Designing a minibinder against a Bacteroidota helix-turn-helix protein

The target is a helix-turn-helix protein from Bacteroidota, possibly one domain of a longer chain.

Target sequence: MANKSEEILYREMSEIDYLLILHIKELRIKKGITQLQLSQKMKLADGFVSKVETLSERAKYSIRHLPLLAKVLGVEIKDVIPSKSATYDLVVLTLRKTNKINNDGSISVKKVVEVINIEPANQLES

Starting minibinder, 87 residues: SKEKLKKIKKKLLKELEKMFNALIKKSGVNSEKVQEEYKIAVEIFKNTFKIFVEQGMSEEKIEKEMLSFVDDIMDELEDVVKEELAQ

The predicted pose of the binder on its target:
């Protein structure tokens, strides 16, 4: 019997903020930088990057972080900007929050968040 | 110690390999691109581990941070597989 729960959450955010979060995650991993290391190198709270990347939290990068990210990650400011263009101003993410499944198949108390749908905010007319 | 760090590194790399093999089996996707991305991920893991050792990070902290980084790596590999399935 699986002892897991599922919670569906909705988060409205600017599409560019979402794309930025994804882009910085990819970049830091390619640079071999953990969430903790990035938070510390930015001189922010140890959990800041983790909260940003969780998506179910309200945390996000602000514009003042962009030059700092470039410096810490050792890239040009243009490389911090997502290459994928935002199509919409605001989007609503549909998030599925469930228990992590460990490699041995057991159910962890840790939660994982998956984006299962993205749609533009206030675009529905009917 | 040096020997304990070697054991931690081997253990975590084996875990990464197990997780990758499980991803391939579950998805049915094992393209040349996916294999290349896995090889890159292994090199990133090794380099990051080396950097932490050179910085004098404690063995316990290295294991904790590198285990978390394995999860990050697997998230990116899952995205690669997802993109292949969507084609």
């Amino acid at each position: 019997m699986a002892n897991k729960s599922e919670e569906i959450l909705y988060r409205e955010m600017s599409e560019i903020d979402y794309l930025l979060i994804l882009h910085i995650k990819e970049l830091r991993i390619k640079k071999g930088i953990t969430q903790l290391q990035l938070s510390q190198k930015m001189k922010l709270a140890d959990g800041f990057v983790s909260k940003v990347e969780t998506l179910s939290e309200r945390a996000k990068y602000s514009i003042r972080h962009l030059p700092l990210l470039a410096k810490v990650l050792g890239v040009e400011i243009k490389d911090v900007i997502p290459s994928k263009s935002a199509t919409y101003d605001l989007v609503v993410l549909t998030l599925r929050k469930t228990n992590k499944i460990n490699n041995d198949g057991s159910i962890s108390v840790k939660k994982v968040v998956e984006v299962i749908n993205i749609e533009p905010a206030n675009q529905l007319e009917s | 110690s040096k020997e304990k760090l070697k054991k931690i590194k081997k253990k975590l790399l084996k875990e990464l390999e197990k997780m990758f093999n499980a991803l391939i089996k579950k998805s049915g996707v094992n393209s040349e691109k996916v294999q290349e991305e896995y090889k890159i991920a292994v090199e990133i893991f090794k380099n990051t581990f080396k950097i932490f050792v050179e910085q004098g990070m404690s063995e316990e902290k290295i294991e904790k941070e590198m285990l978390s980084f394995v999860d990050d790596i697997m998230d990116e590999l899952e995205d690669v597989v997802k993109e292949e399935l969507a084609q």

The site centers on target residues K25 to Q37, where two helices flank a short loop of G32, I33 and T34. Target K100, N103 and K110 lie in loops beside it. Below, target residues are always identified as such, and all others belong to the binder. Every structure and binding effect here comes from computation, not experiment. Each variant is compared with the working design, the best one so far, and its replacements carry forward only where stated.

What does I44F do in the binder's second helix?

Prediction: The effect is large and positive, and F44 is kept. Isoleucine rests on target K30, whereas phenylalanine lies against target K31 and G32. Glycine has no side chain, so a flat ring may fit well over its exposed backbone. The binder also shifts: F52 and M57 reach target L36 and K61 pairs with target D46, while some contacts go, including E65's hydrogen bond to target T34.

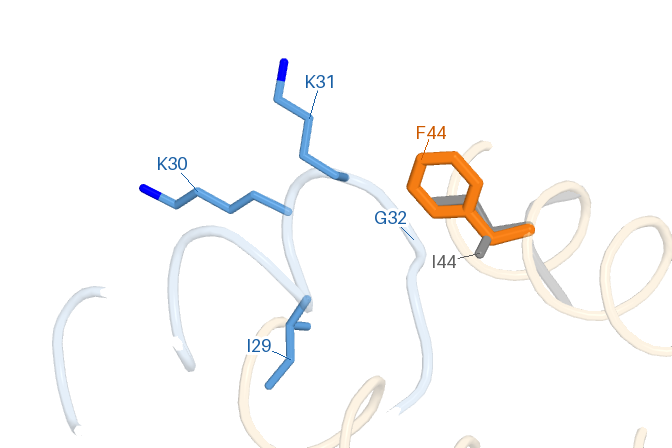
I44F near target I29 to G32, with the old binder laid onto the new pose, the old side chain gray, the new one orange and target residues blue. These views use one predicted model apiece and draw its polar contacts as dashes; the text follows the consensus of the predictions, so the two can differ.

What happens with F44A/L67D/D75E?

Prediction: The effect is strongly negative. No reliable binding pose emerges. Alanine removes the ring from target K31 and G32, but L67 and D75, which graze target K100 and K25 respectively, change too, so the cause is not isolated.

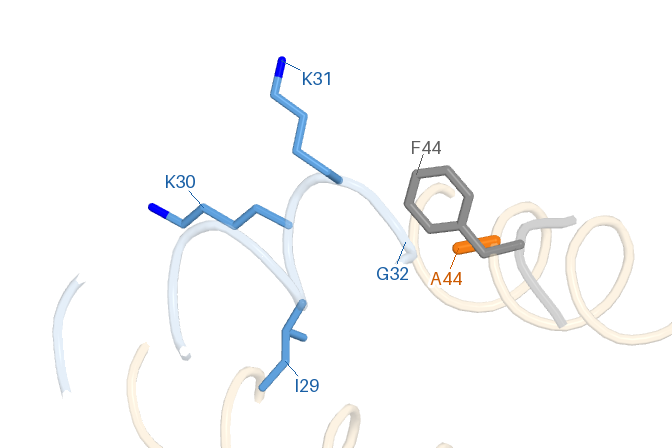
F44A beside target I29 to G32.

How does D72E/E76V fare in the third helix?

Prediction: It has a large negative effect. D72 had formed a salt bridge with target R28, and E76 had rested on target I29 and K30. The variant cannot be placed with confidence. Glutamate keeps the charge at 72, so its extra length may matter, or branched valine may fit poorly at 76.

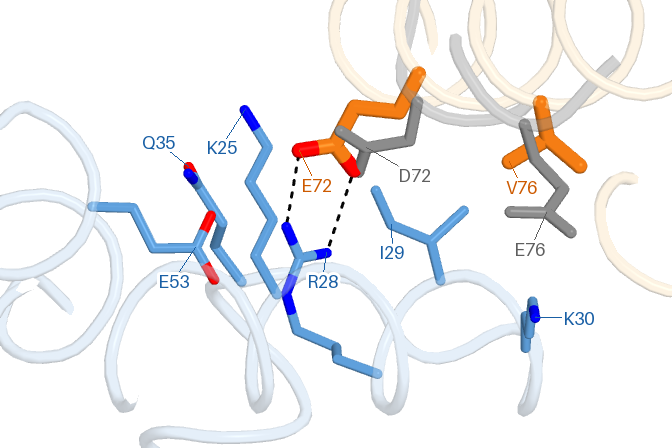
D72E/E76V with target K25, R28, I29, K30, Q35 and E53.

What follows from F44I/E65Q/F69M?

Prediction: The result is sharply negative. The rings that met target K31, G32 and T34 are gone, as is the charge beside target L36, and the pose becomes uncertain. Poorer packing over the loop is a plausible cause.

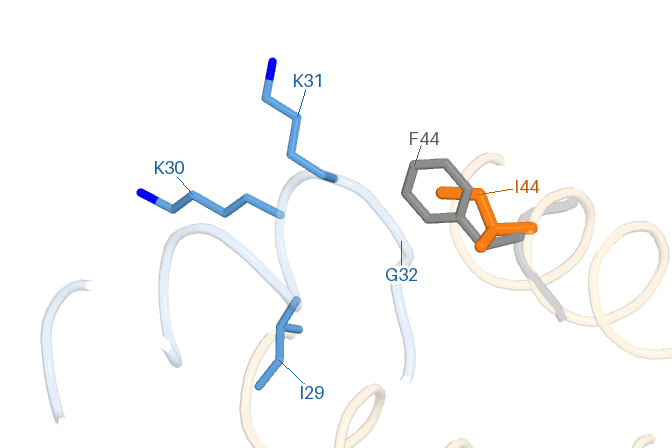
F44I near target I29 to G32, with the variant laid onto the earlier pose.

What does S68N/D79K do?

Prediction: The effect is positive, and both replacements join the working design. S68 only brushed target Q35, while the longer asparagine hydrogen-bonds to target K110, which also gains a salt bridge from D71. Position 79 has no steady contact before or after, which points toward N68 without proving it responsible.

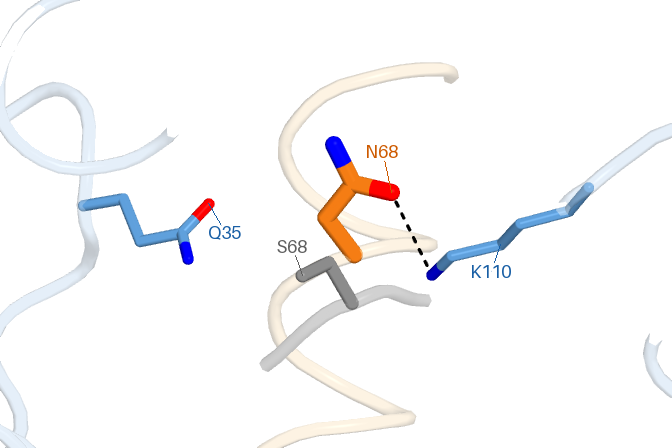
S68N with target Q35 and K110.

How does N68R/F69V compare?

Prediction: It comes out strongly negative. No dependable pose is found. Arginine would bring positive charge to where asparagine bonded with target K110, and valine would cover less of target G32 and T34 than phenylalanine does.

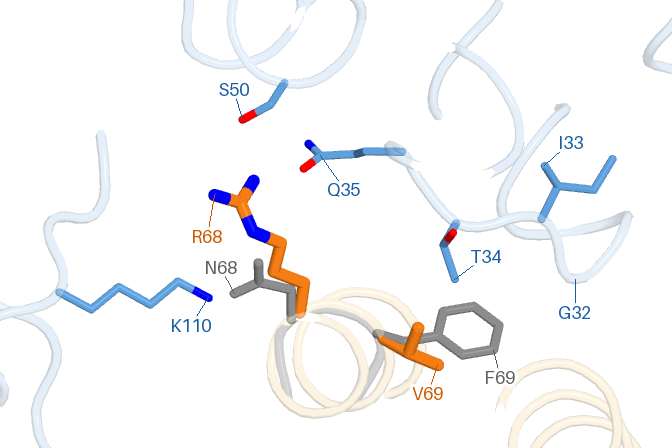
N68R/F69V laid onto the earlier pose, near target G32 to Q35, S50 and K110.

What about F69T alone?

Prediction: The negative effect is large. This replacement is enough to leave the binder without a convincing pose. Small, polar threonine probably cannot supply the broad surface that F69 lays over target G32 and T34.

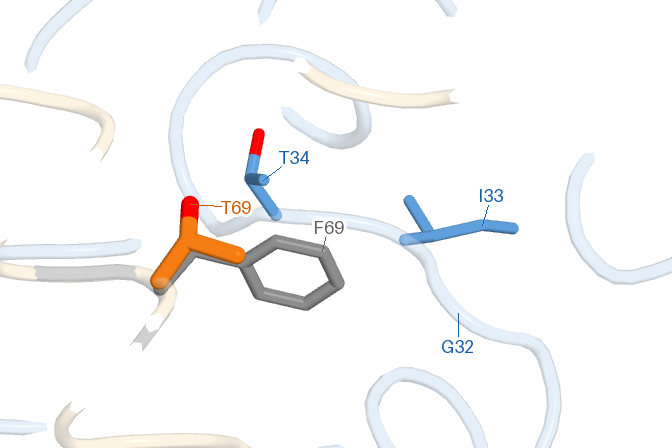
F69T laid onto the earlier pose, beside target G32, I33 and T34.

What happens with T48N/L67D?

Prediction: The pair has a positive effect and is carried forward. In the second helix, T48 only skimmed the site. N48 hydrogen-bonds to the target's G32 backbone and Q37, and sits against target T34. L67 had no steady partner, whereas D67 forms salt bridges with target K100 and K110. Both offer complementary polar chemistry, so either or both may contribute.

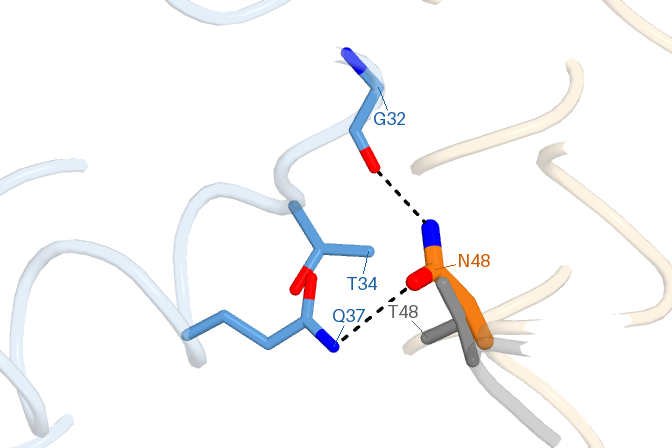
T48N with target G32, T34 and Q37.

How does F44I/K79L fare?

Prediction: The effect is negative. Isoleucine still meets target G32 but loses target K31, consistent with the ring's earlier advantage. Leucine at 79 also gives up a faint contact with target E26.

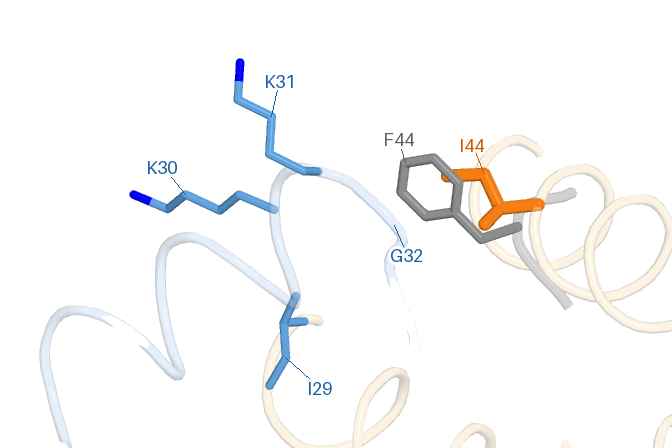
F44I beside target I29 to G32.

What does F44A/D71E/D72N do?

Prediction: A large negative effect follows. Besides removing the ring at 44, the variant lengthens the acid paired with target K100 and K110 and neutralizes the one paired with target R28. No trustworthy pose remains to show which matters most.

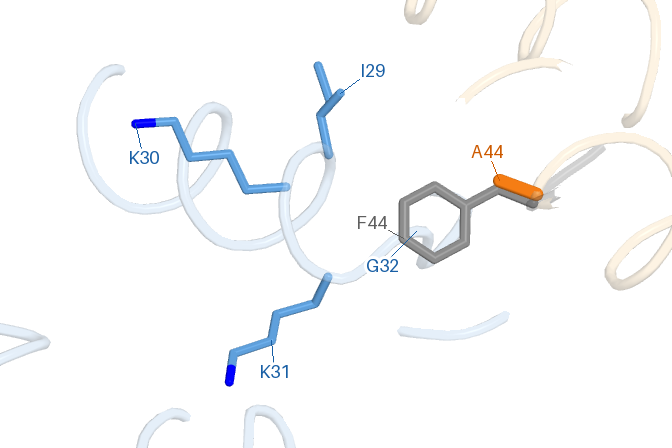
F44A laid onto the earlier pose, near target I29 to G32.

What comes of E15R/F69W?

Prediction: The outcome is strongly negative. The binder sits differently, with W69 hydrogen-bonding to the backbone of target I107 and touching target V109 instead of target G32 and T34. Tryptophan may be too bulky for the original spot. In the first helix, position 15 loses its light touch on target N103.

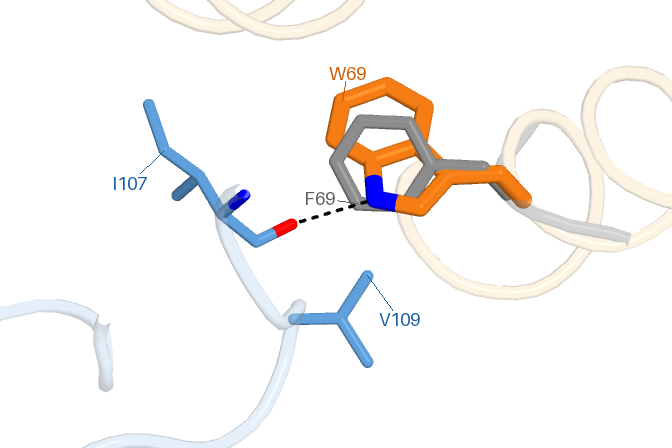
F69W with target I107 and V109, the old binder laid onto the new pose.

How does N48L/Q55H compare?

Prediction: Its effect is large and negative. Leucine is close to asparagine in size but cannot make its hydrogen bonds to target G32 and Q37, and the pose is left unresolved. Q55 only grazed target Q40, making position 48 the likelier cause.

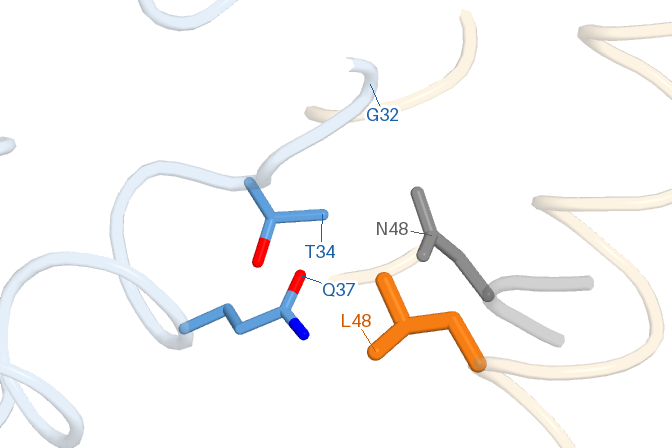
N48L with target G32, T34 and Q37.

What happens with F44A/N68E/D72S?

Prediction: The net effect is negative. Alanine reaches target G32 but not target K31, and E68 loses the hydrogen bond to target K110. S72 trades the salt bridge to target R28 for a hydrogen bond, while F69 adds contact with target I33. A pose survives here, so alanine at 44 need not abolish it.

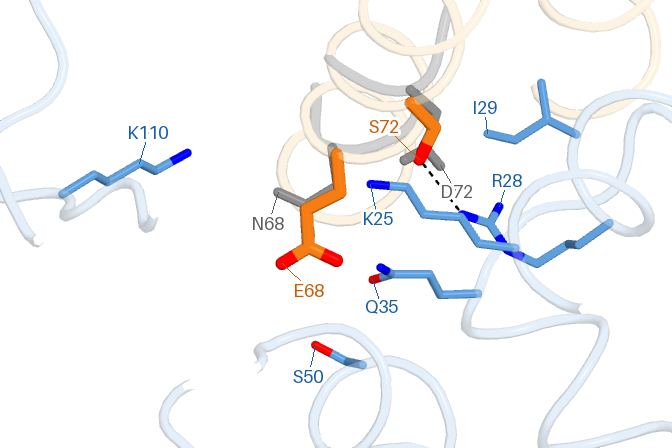
N68E/D72S with target K25, R28, I29, Q35, S50 and K110.

What does M57W do in the loop between the second and third helices?

Prediction: It has a strongly negative effect. Methionine lay against target L36, but tryptophan only brushes target D104 in a different pose. The rigid ring may not fit where a flexible chain did.

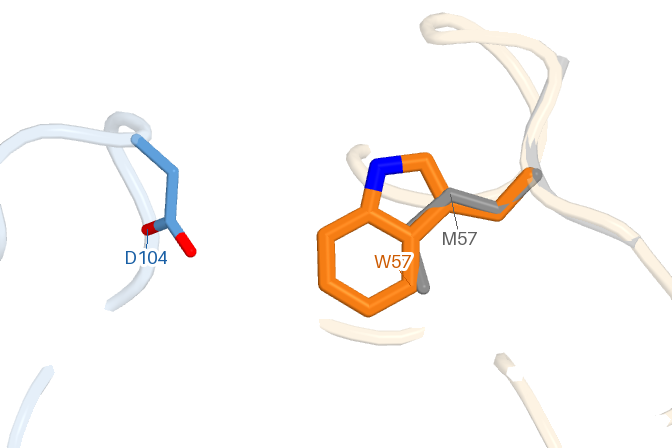
M57W near target D104, the old binder laid onto the new pose.

How does F44N/E65Q fare?

Prediction: The effect is negative. N44 keeps contact with target G32 and loses target K31, while Q65 still meets target L36. M19 gains contact with target N103, but that apparently does not offset the lost ring or charge.

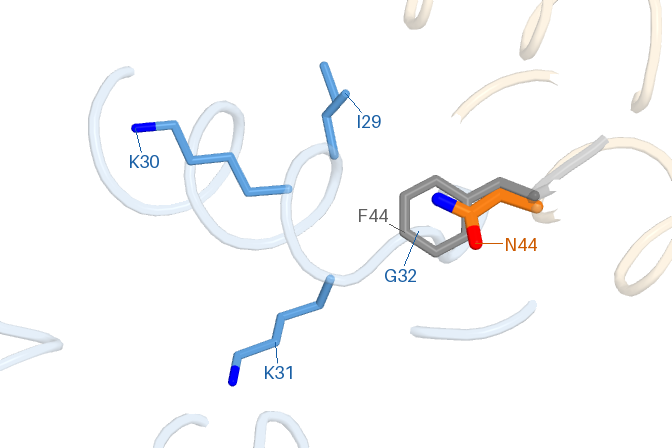
F44N beside target I29 to G32.

What about D67S alone?

Prediction: The result is strongly negative. The salt bridges from 67 to target K100 and K110 vanish, serine finds no steady partner, and the binder adopts another pose. In this design, the charge appears to help hold the orientation.

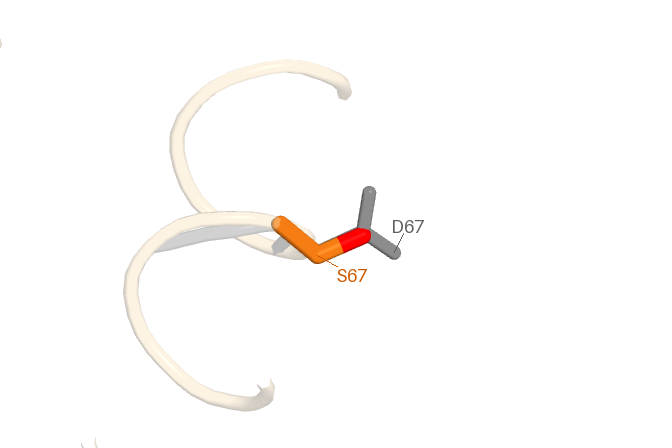
D67S with the old binder laid onto the new pose and no target residue near enough to draw.

What follows from F44W/N48Y?

Prediction: The effect is large and negative. The binder has no well-defined placement. Both side chains grow beside target G32 and may crowd the loop, and tyrosine removes the amide that bonded to target G32 and Q37.

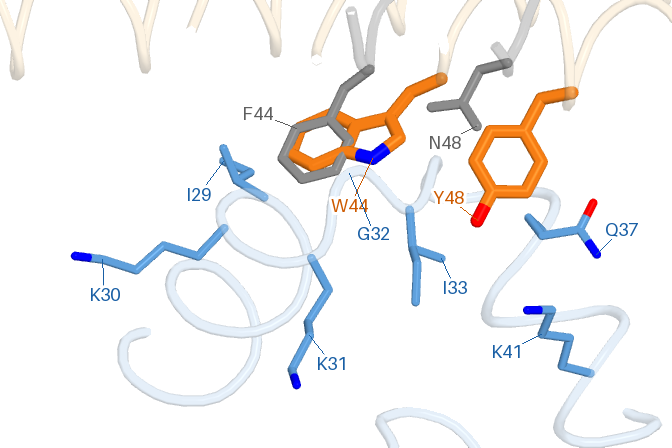
F44W/N48Y with target I29 to I33, Q37 and K41.

How does M19H/F44D compare?

Prediction: It is sharply negative in effect. No credible pose appears. Aspartate puts a short, charged group where a ring covered target K31 and G32, which may be costly to bury. M19 was barely in reach of target N103, though its replacement could contribute.

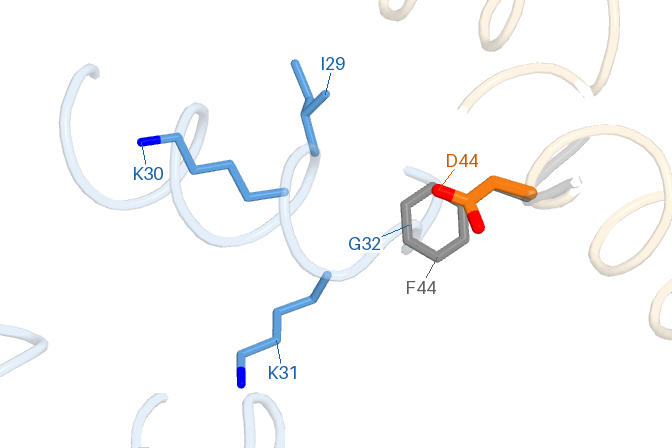
F44D laid onto the earlier pose, near target I29 to G32.

What does F44H/D67S/E76L do?

Prediction: The effect is positive, and all three are kept. Histidine, another flat ring, preserves the contacts with target K31 and G32. E76 touched target I29, while L76 also reaches target K30, plausibly suiting their nonpolar carbons. S67 gives up its salt bridges and only grazes target K100. Elsewhere, E15 meets target N103, K79 meets target E26, E83 comes close to that same acid, and M57 leaves target L36. Since D67S alone was strongly negative, its partners presumably compensate, though the contacts do not fully explain how.

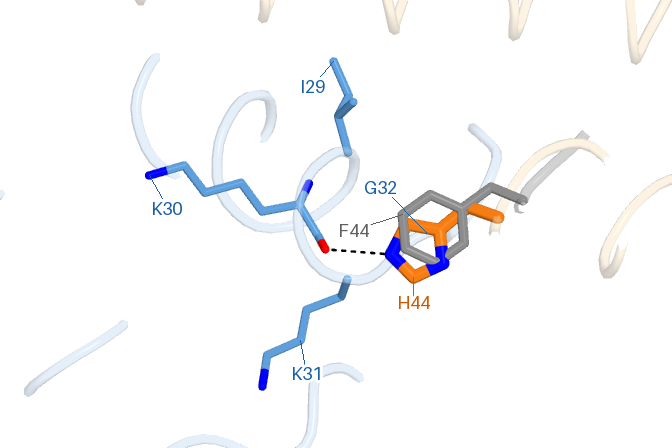
F44H beside target I29 to G32.

This variant is the best overall, with a confidently modelled interface and a large positive predicted effect relative to the start. It carries I44H/T48N/L67S/S68N/E76L/D79K.

Final sequence: SKEKLKKIKKKLLKELEKMFNALIKKSGVNSEKVQEEYKIAVEHFKNNFKIFVEQGMSEEKIEKEMSNFVDDIMDLLEKVVKEELAQ

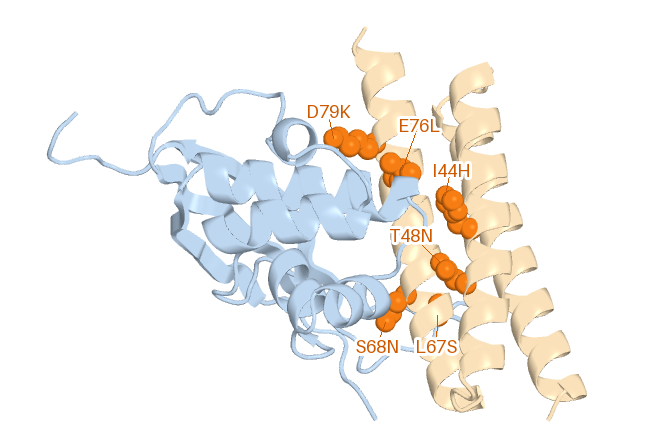
The final complex, with the target pale blue, the binder pale orange and side chains that differ from the start as orange spheres.

Against this target, the predictions favor a binder that closely covers the loop around target G32. That means a flat, medium-sized ring at 44 (phenylalanine, or histidine in the final combination), phenylalanine at 69, and asparagine at 48 to hydrogen-bond with the target's G32 backbone and Q37. F52 adds packing on target T34 and Q37, and leucine at 76 fits beside target I29 and K30.

Around that center, the predictions favor acidic or polar partners for the target's basic residues: D72 for target R28, D75 for target K25, D71 for target K100 and K110, and N68 for target K110. Aspartate at 67 appears dispensable only alongside F44H/E76L among the variants tried. The predictions disfavor threonine at 69, tryptophan at 57 and isoleucine at 44. Less certainly, because they came with other replacements, they also disfavor small side chains at 44, tryptophan at 44 or 69, leucine or tyrosine at 48, charged residues at 68, and replacing D72.